The target was the BIG2 domain-containing protein from Armatimonadota bacterium.

Target sequence: MSETQYWDVFPKSIKVSKVAYPVSVSLTLRGTPRGTVIFESANTGVATVSAEGVVSLGTTLGGSEITVYDSDDRDSVRFVRVEVVEYGKSDIQVS

Starting nanobody, numbered sequentially along its chain: EVQLVESGGGLVQTGGSLRLSCTASGSISSFDLMGWYRQVPGTQYELVAGIGFDDYLFYEDSVKGRFTISRDNAKNTLYLQMNSLKPEDTGMYYCAGARRSERKRSWGQGTQVTVSS

In silico complex, binder last:
């Protein structure tokens, strides 16, 4: 019996100005994953992410992807794009 | 569906080296993110090393300077060179790959690495 379990993570994109430091953005889970959710940053120099889904600025300009996956369904994955720029339209943009 | 198959695991003494390979049945260049995970049974998967979007390289702190991830698109193979191995590196090593537009990723079946003291 294949189960399509809705779950997702938001926002899908975070763009921050480095001059806004310190700043953090909490990721929000929607739906019901089978197990607990694991958060991983591909570039911790740009952004770190806590076990609770709190994304924090690092010291490096650029981009990172936050991989979010279900501990009980390792194939089930979502991505959050994080960009740290020197100057932006606002201190924090999410979408 | 792209299949991933790991090889190169084995038993090695502390300080030794192994080179893991992950061969894809299709084009490895179609993955936007690839990486190596390891697991001791009963624990969570640990991302050891990865090649992210825009070919950015990631290494978990405990393996930095000892492990090197690389890929060869012509051979459809992802590699993990593991040097200066320690008993705490023991585990089942999995290759995983994902495309940005998908909500699912591909995993290999794993290759065992055992580092004896």
């Amino acid at each position: 019996m294949s189960e399509t379990q809705y779950w997702d993570v938001f926002p899908k994109s975070i763009k921050v100005s480095k001059v806004a430091y310190p700043v953090s953005v909490s990721l929000t889970l929607r739906g019901t994953p089978r197990g607990t959710v694991i958060f991983e940053s591909a570039n911790t120099g740009v952004a770190t992410v806590s076990a609770e889904g709190v994304v924090s600025l690092g010291t490096t300009l650029g981009g990172s992807e936050i991989t979010v996956y279900d501990s009980d369904d390792r194939d089930s994955v979502r991505f959050v794009r994080v960009e740290v720029v020197e100057y932006g339209k606002s201190d924090i943009q999410v979408s | 569906e792209v299949q991933l198959v790991e090889s190169g695991g084995g038993l090695v003494q502390t300080g030794g080296s192994l080179r893991l390979s992950c061969t894809a049945s299709g084009s490895i260049s179609s993955f936007d993110l690839m990486g190596w995970y390891r697991q001791v049974p009963g624990t969570q998967y640990e991302l050891v090393a990865g090649i992210g979007f825009d070919d950015y390289l990631f290494y978990e702190d405990s393996v930095k300077g000892r492990f090197t991830i690389s890929r060869d698109n012509a051979k459809n193979t992802l590699y993990l060179q593991m040097n200066s191995l320690k008993p705490e590196d023991t585990g089942m090593y999995y290759c995983a790959g994902a495309r940005r537009s998908e909500r699912k990723r591909s995993w290999g079946q794993g290759t065992q690495v055992t580092v004896s003291s």

All structures and binding effects here were computed rather than measured, so each should be read as a prediction.

The first candidate, p.Leu33Ile in CDR1 with p.Phe53Val and p.Asp54Gly in CDR2, showed essentially no change in predicted affinity. Ile33 kept leucine's contact with target Phe79 and added target Glu65, against which Val53 rested as phenylalanine had. Gly54 gave up a faint contact with target Arg81, and binder Tyr56 lost its hydrogen bond to target Asn43. Small gains and losses may have cancelled, and the starting nanobody remained the working design.

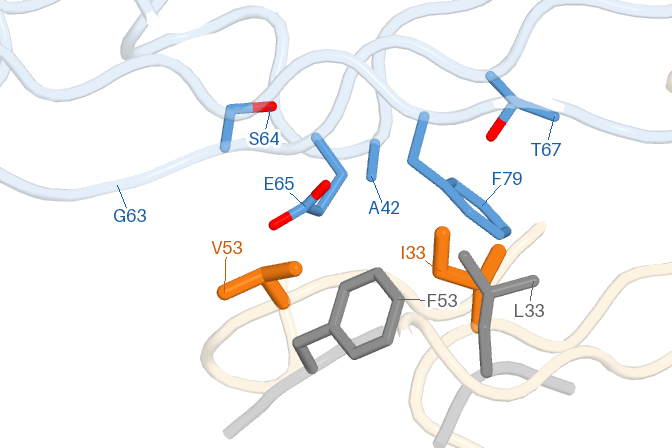
Binder p.Leu33Ile and p.Phe53Val are shown near target Glu65 and Phe79, with old side chains gray, new ones orange and target residues blue. Each close-up shows one of several predicted models, with close polar atoms joined by dashes; the description keeps to bonds found in a majority of the models.

I'd call p.Leu33Arg, p.Phe53Leu and p.Arg103Leu together a heavy loser for predicted binding. The candidate could not be placed reliably on the target. Arginine put a charge where leucine had met target Phe79, while Leu53 removed the ring beside target Glu65. In CDR3, Leu103 could not reproduce arginine's salt bridge to target Asp8. Any of these might have contributed.

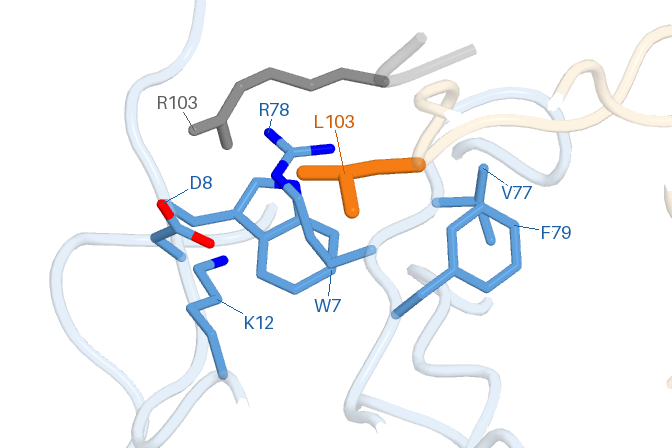
Binder p.Arg103Leu is shown with target Asp8, Lys12 and Arg78.

The thing to know about p.Tyr56Gln in CDR2, with p.Arg100Thr and p.Arg103Asp in CDR3, was that they greatly strengthened the predicted interaction. Arg103 had paired with target Asp8 but also lain near the positive target residues Lys12 and Arg78. Asp103 plausibly relieved that repulsion, kept the backbone hydrogen bonds to target Val77 and Arg78, and gained a hydrogen bond to target Gln5. Thr100 settled against target Glu65 and Phe79, which arginine had only grazed. Gln56 still touched target Asn43, though without tyrosine's hydrogen bond. The credit could not be divided, and all three entered the working design.

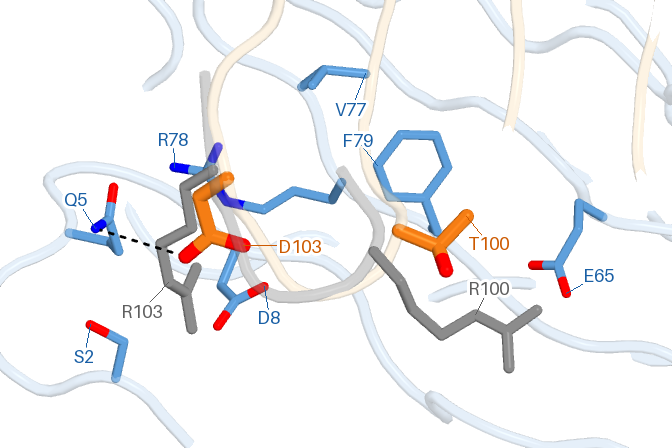
Binder p.Arg103Asp and p.Arg100Thr are shown with target Gln5, Glu65, Arg78 and Phe79.

With the working design as the baseline, p.Gln56Asn, p.Thr100Trp and p.Arg105Tyr sharply lowered predicted affinity. No dependable complex emerged. Arg105, in CDR3, had lain along target Tyr69, Asp75 and Val77 and hydrogen-bonded to the backbone of target Arg74 and Asp75, an arrangement a rigid ring might not preserve. Trp100 also added considerable bulk beside target Phe79, and Asn56 had less reach toward target Asn43.

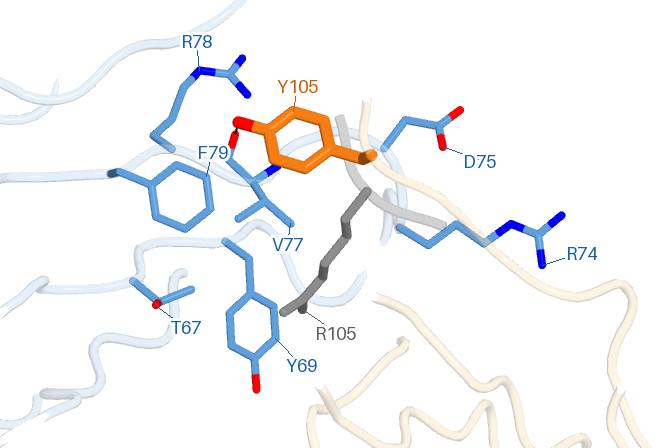
Binder p.Arg105Tyr is shown with target Tyr69, Arg74, Asp75 and Val77.

After p.Ile28Asp and p.Asp32Asn in CDR1 and p.Glu102Ser in CDR3, the predicted affinity was far lower. The binding mode became uncertain, which the old contacts did not explain: binder Ile28 and Asp32 had no persistent partners, and Glu102 only brushed target Val77 and Phe79. An effect on the binder's loop shapes was one possibility.

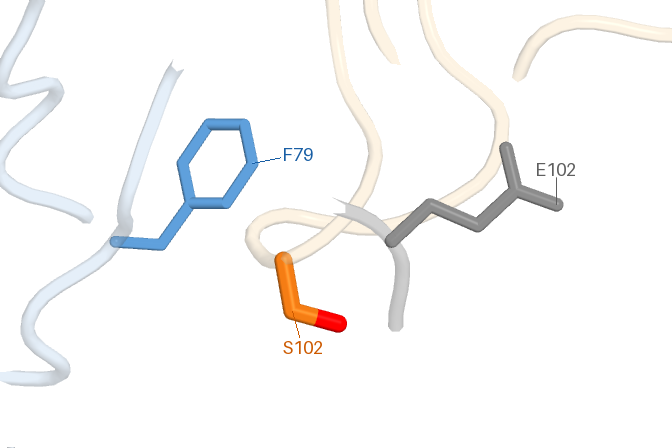
Binder p.Glu102Ser is shown with target Phe79.

The candidate with p.Phe53Trp, p.Thr100His and p.Asp103Glu showed a large loss in predicted affinity. Trp53 left target Glu65 for Arg81, and His100 hydrogen-bonded to both. The longer Glu103 formed a salt bridge with target Arg78, but lost the hydrogen bonds to target Gln5 and the Arg78 backbone, and came near the like charge of target Asp8. The new polar contacts apparently did not make up for the altered fit.

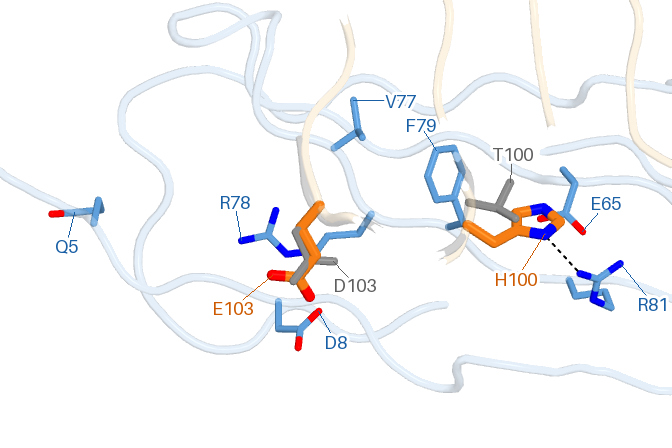
Binder p.Asp103Glu and p.Thr100His are shown with target Asp8, Glu65, Arg78 and Arg81.

I'd count p.Leu33Tyr, p.Asp103Gln and p.Arg105Trp as a severe setback for predicted binding. With no trustworthy placement, only the old contacts offered clues. Gln103 was longer than aspartate and lacked its charge beside target Arg78, while broad rings replaced flexible side chains that had fitted against target Phe79 and Tyr69.

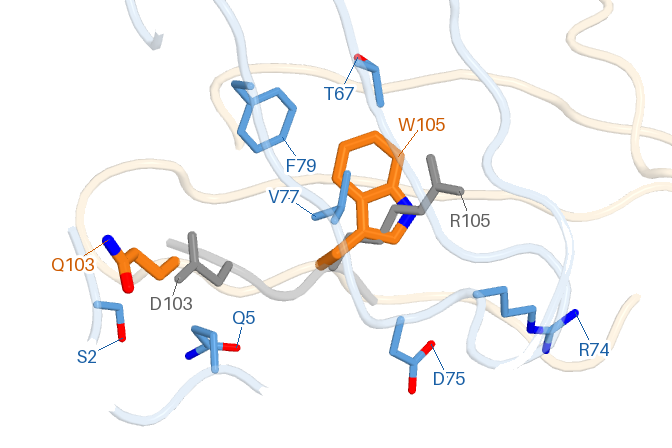
Binder p.Arg105Trp and p.Asp103Gln are shown with target Gln5, Arg74, Asp75 and Val77.

What stood out about p.Phe58Leu in CDR2, with p.Arg99Pro and p.Thr100Ser in CDR3, was that they greatly weakened the predicted interaction. The complex was left unresolved. Binder Phe58 had only skimmed target Ser41 and Ala42, and Arg99 target Phe79. Proline may have distorted CDR3, however, and serine lacked the methyl group that probably helped Thr100 sit against target Glu65 and Phe79.

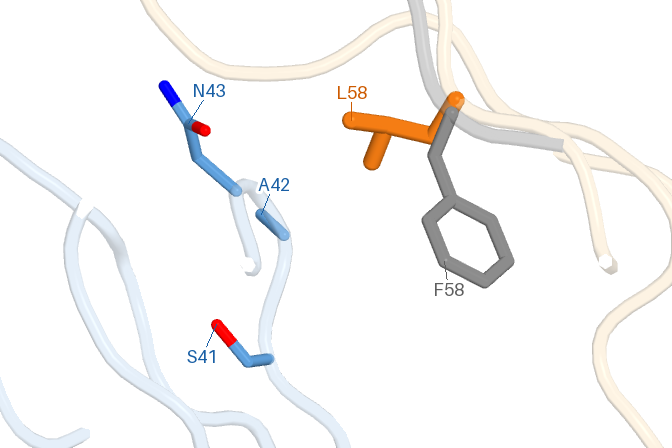
Binder p.Phe58Leu is shown with target Ser41, Ala42 and Asn43.

Relative to the working design, p.Gln56Thr, p.Arg99Val and p.Thr100Asn lowered predicted affinity steeply. No convincing binding mode was found. Thr56 may have been too short for target Asn43, and the more polar Asn100 a poor partner for target Phe79. Val99 replaced a residue with little direct contact.

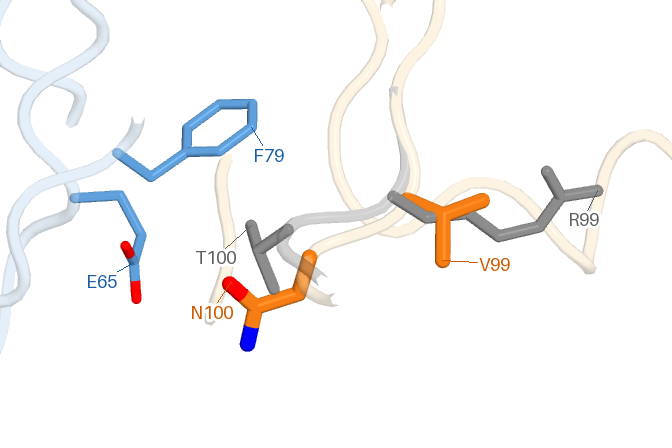
Binder p.Thr100Asn and p.Arg99Val are shown with target Glu65 and Phe79.

After p.Leu33Ile, p.Phe53Met and p.Phe58Asn, the predicted affinity was higher. Ile33 again touched both Glu65 and Phe79 of the target, and flexible Met53 kept the Glu65 contact. Where phenylalanine had made only glancing contact, Asn58 rested on target Ala42 and hydrogen-bonded to the backbone of target Ser41. A small amide seemed to suit this spot, though its effect was not isolated. This candidate became the working design.

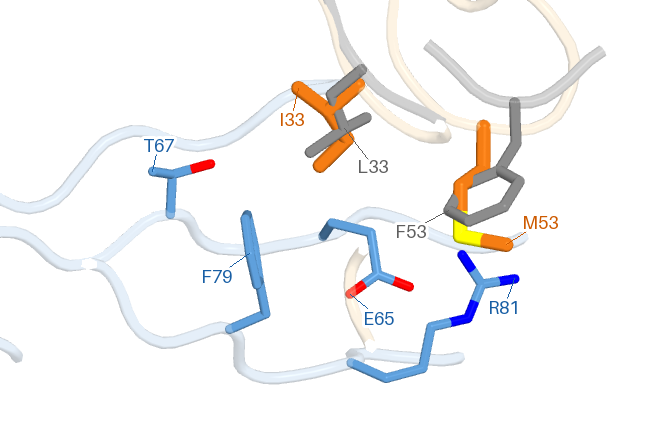
Binder p.Leu33Ile and p.Phe53Met are shown with target Glu65, Thr67 and Phe79.

The candidate carrying p.Met53Phe, p.Asp103Leu and p.Arg105Asp suffered a large drop in predicted affinity. Its position on the target was unclear. Phe53 had been tolerated earlier, so suspicion fell on CDR3: leucine's side chain could not hydrogen-bond to target Gln5, and Asp105 brought a short, negative group near target Asp75.

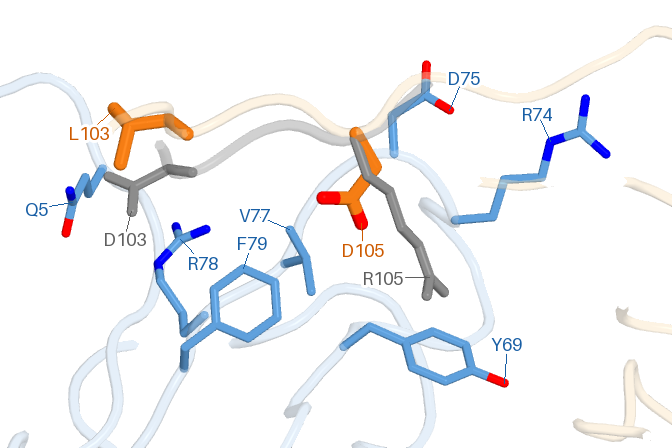
Binder p.Arg105Asp and p.Asp103Leu are shown with target Gln5, Asp75 and Arg78.

I'd judge p.Gly52Ile, p.Asn58Tyr and p.Thr100Asn a major loser for predicted binding. No reliable complex formed in the model. Gly52, in CDR2, had just reached target Ala42, and isoleucine may have crowded that spot. Tyr58 removed the amide bonded to target Ser41, while Asn100 again displaced threonine from beside target Phe79.

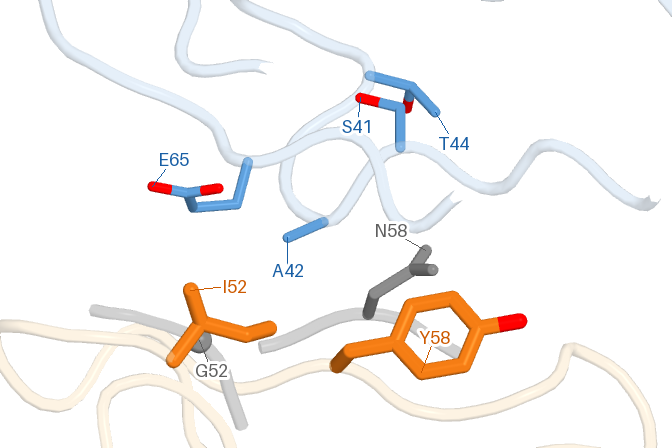
Binder p.Asn58Tyr and p.Gly52Ile are shown with target Ser41, Ala42 and Glu65.

The point about p.Ile33Met, p.Met53Asn and p.Lys104His was that they left the predicted interaction about the same. Met33 preserved the contacts with target Glu65 and Phe79, and His104 in CDR3 grazed target Asp75 and Val77 as lysine had. Asn53 lost touch with target Glu65, suggesting that this contact was dispensable. The working design was retained.

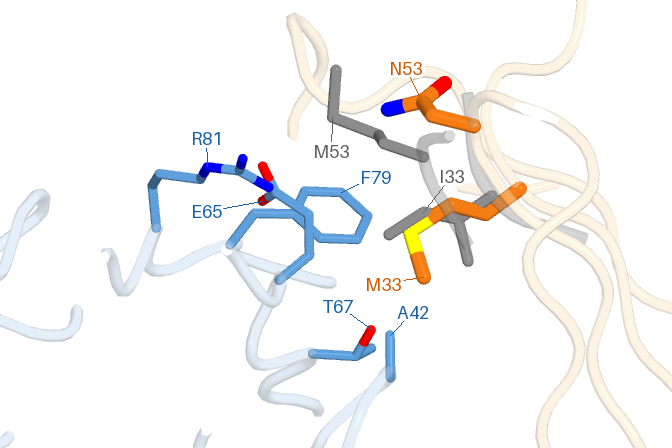
Binder p.Ile33Met and p.Met53Asn are shown with target Glu65 and Phe79.

Set against the working design, p.Gln56Tyr, p.Asn58Phe and p.Arg99Ser lowered predicted affinity. Tyr56 hydrogen-bonded to target Asn43, as Gln56 did in this comparison, and added contact with target Ala42. Ser99, like arginine, scarcely met target Phe79. Phe58 lost both the bond to target Ser41 and the close fit on Ala42, making it the likeliest cause.

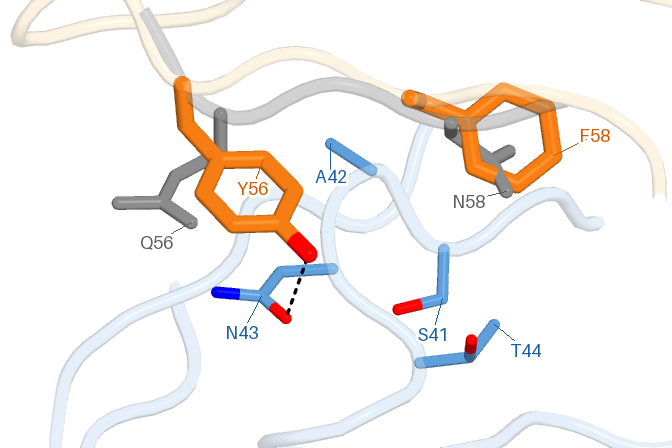
Binder p.Gln56Tyr and p.Asn58Phe are shown with target Ser41, Ala42 and Asn43.

After p.Gly52Ser, p.Gln56His and p.Arg105Tyr, the predicted affinity was much lower. The binder could not be positioned with confidence. Ser52 added a side chain near target Ala42, and His56 changed the partner of target Asn43. Tyr105 had now appeared in two large losses, consistent with a need for arginine's reach along target Tyr69, Asp75 and Val77.

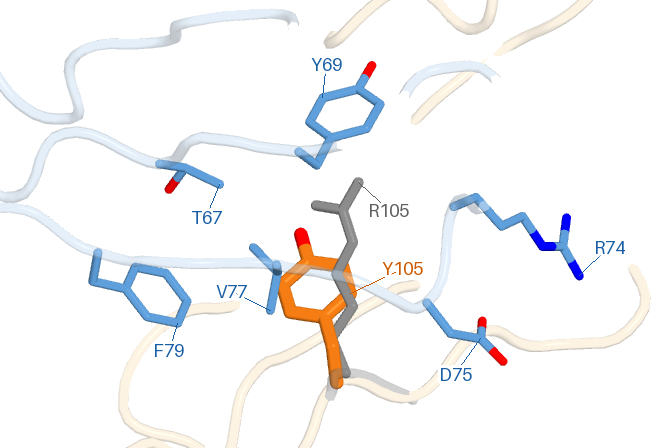
Binder p.Arg105Tyr is shown with target Tyr69, Asp75 and Val77.

The candidate combining p.Asn58Tyr, p.Asp103Glu and p.Arg105Gly showed a steep fall in predicted affinity. Its new contacts could not be determined. Gly105 removed the whole side chain that had lain on target Tyr69, Glu103 lengthened the acid beside target Gln5, and Tyr58 gave up the amide at target Ser41.

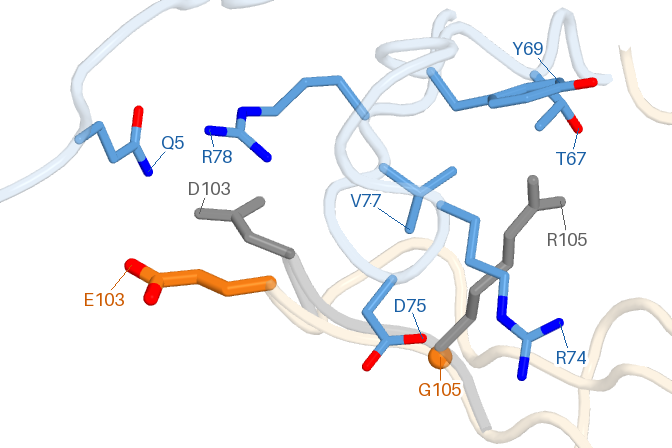
Binder p.Asp103Glu and p.Arg105Gly are shown with target Gln5, Tyr69 and Arg78.

I'd call p.Asp54Gly and p.Leu57Lys in CDR2, with p.Glu102Asp in CDR3, a winner for predicted binding. The contacts did not explain why. Gly54 no longer brushed target Arg81, while Lys57 and Asp102 stayed as marginal as their predecessors, near target Ala42 and near target Val77 and Phe79, respectively. Binder Asn58 even lost its hydrogen bond to target Ser41. Loop shape or a more positive overall charge may have helped. All three substitutions were carried forward.

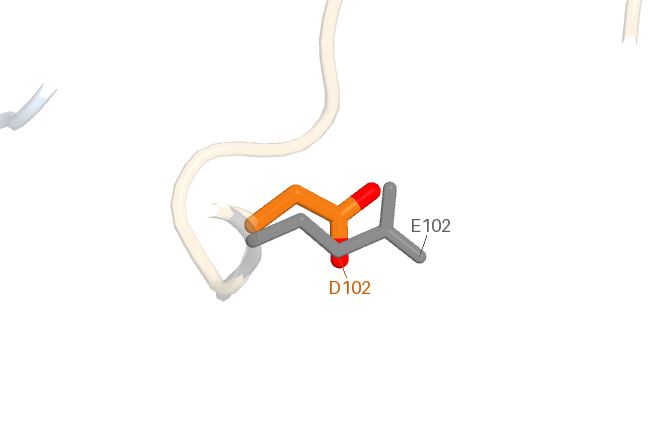
Binder p.Glu102Asp is shown with no target residue close enough to be drawn.

The thing to know about p.Ile33Tyr, p.Arg99Ser and p.Asp103Asn was that they greatly weakened the predicted interaction. Tyr33 added contact with target Ala42 and a hydrogen bond to target Glu65, while Ser99 stayed peripheral. Asn103, similar to aspartate in size but uncharged, lost the hydrogen bonds to target Gln5 and the Arg78 backbone. Binder Tyr37, Met53 and Tyr94 also lost contact with target Tyr69, Glu65 and Arg74, respectively, suggesting that the whole interface had shifted.

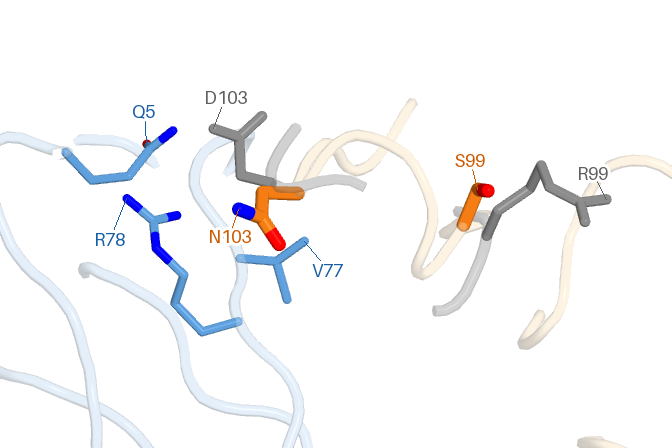
Binder p.Asp103Asn and p.Arg99Ser are shown with target Gln5, Val77 and Arg78.

The best design overall therefore carried p.Leu33Ile, p.Phe53Met, p.Asp54Gly, p.Tyr56Gln, p.Leu57Lys, p.Phe58Asn, p.Arg100Thr, p.Glu102Asp and p.Arg103Asp. It was predicted to bind far better than the starting nanobody, with a confidently modelled interface.

Final sequence: EVQLVESGGGLVQTGGSLRLSCTASGSISSFDIMGWYRQVPGTQYELVAGIGMGDQKNYEDSVKGRFTISRDNAKNTLYLQMNSLKPEDTGMYYCAGARTSDDKRSWGQGTQVTVSS

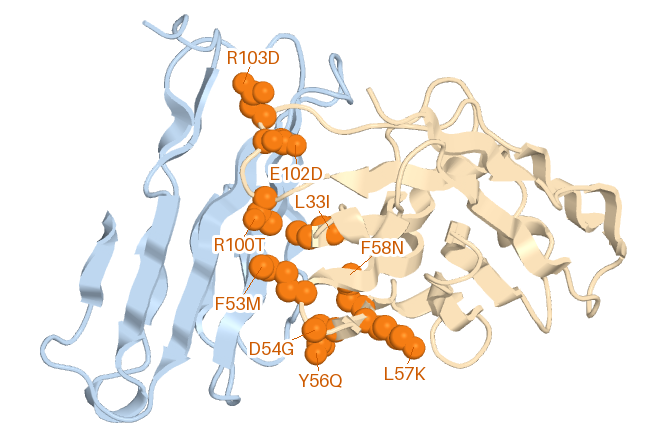
The final complex is shown with the target pale blue, the binder pale orange and side chains that differ from the start as orange spheres.

The predictions favored a binder whose CDR3 paired, backbone to backbone, with the target's loop and strand around Asp75 and Val77. They favored a short acid, aspartate, at binder position 103 beside target Gln5 and Arg78, and a long, flexible arginine at 105 along target Tyr69. Target Glu65 and Phe79 were best met by an aliphatic residue such as isoleucine or methionine at binder 33 and by threonine at 100, with Ala98 also on Phe79. At target Ala42 and Asn43, the amides Asn58 and Gln56 were preferred, with glycine kept at 52, while binder position 53 was more forgiving. The binder's framework, never varied, supplied the rest: Tyr37 and Leu47 at target Glu40, and Tyr45, Tyr94 and Trp107 around target Arg74.

Although substitutions always came in groups, so that individual blame remained an inference, the predictions argued against replacing binder Arg105, lengthening or neutralizing Asp103, putting rings at 33 or 100, or returning to one at 58. They favored preserving the CDR3 fit over adding hydrogen bonds or salt bridges that came at its expense.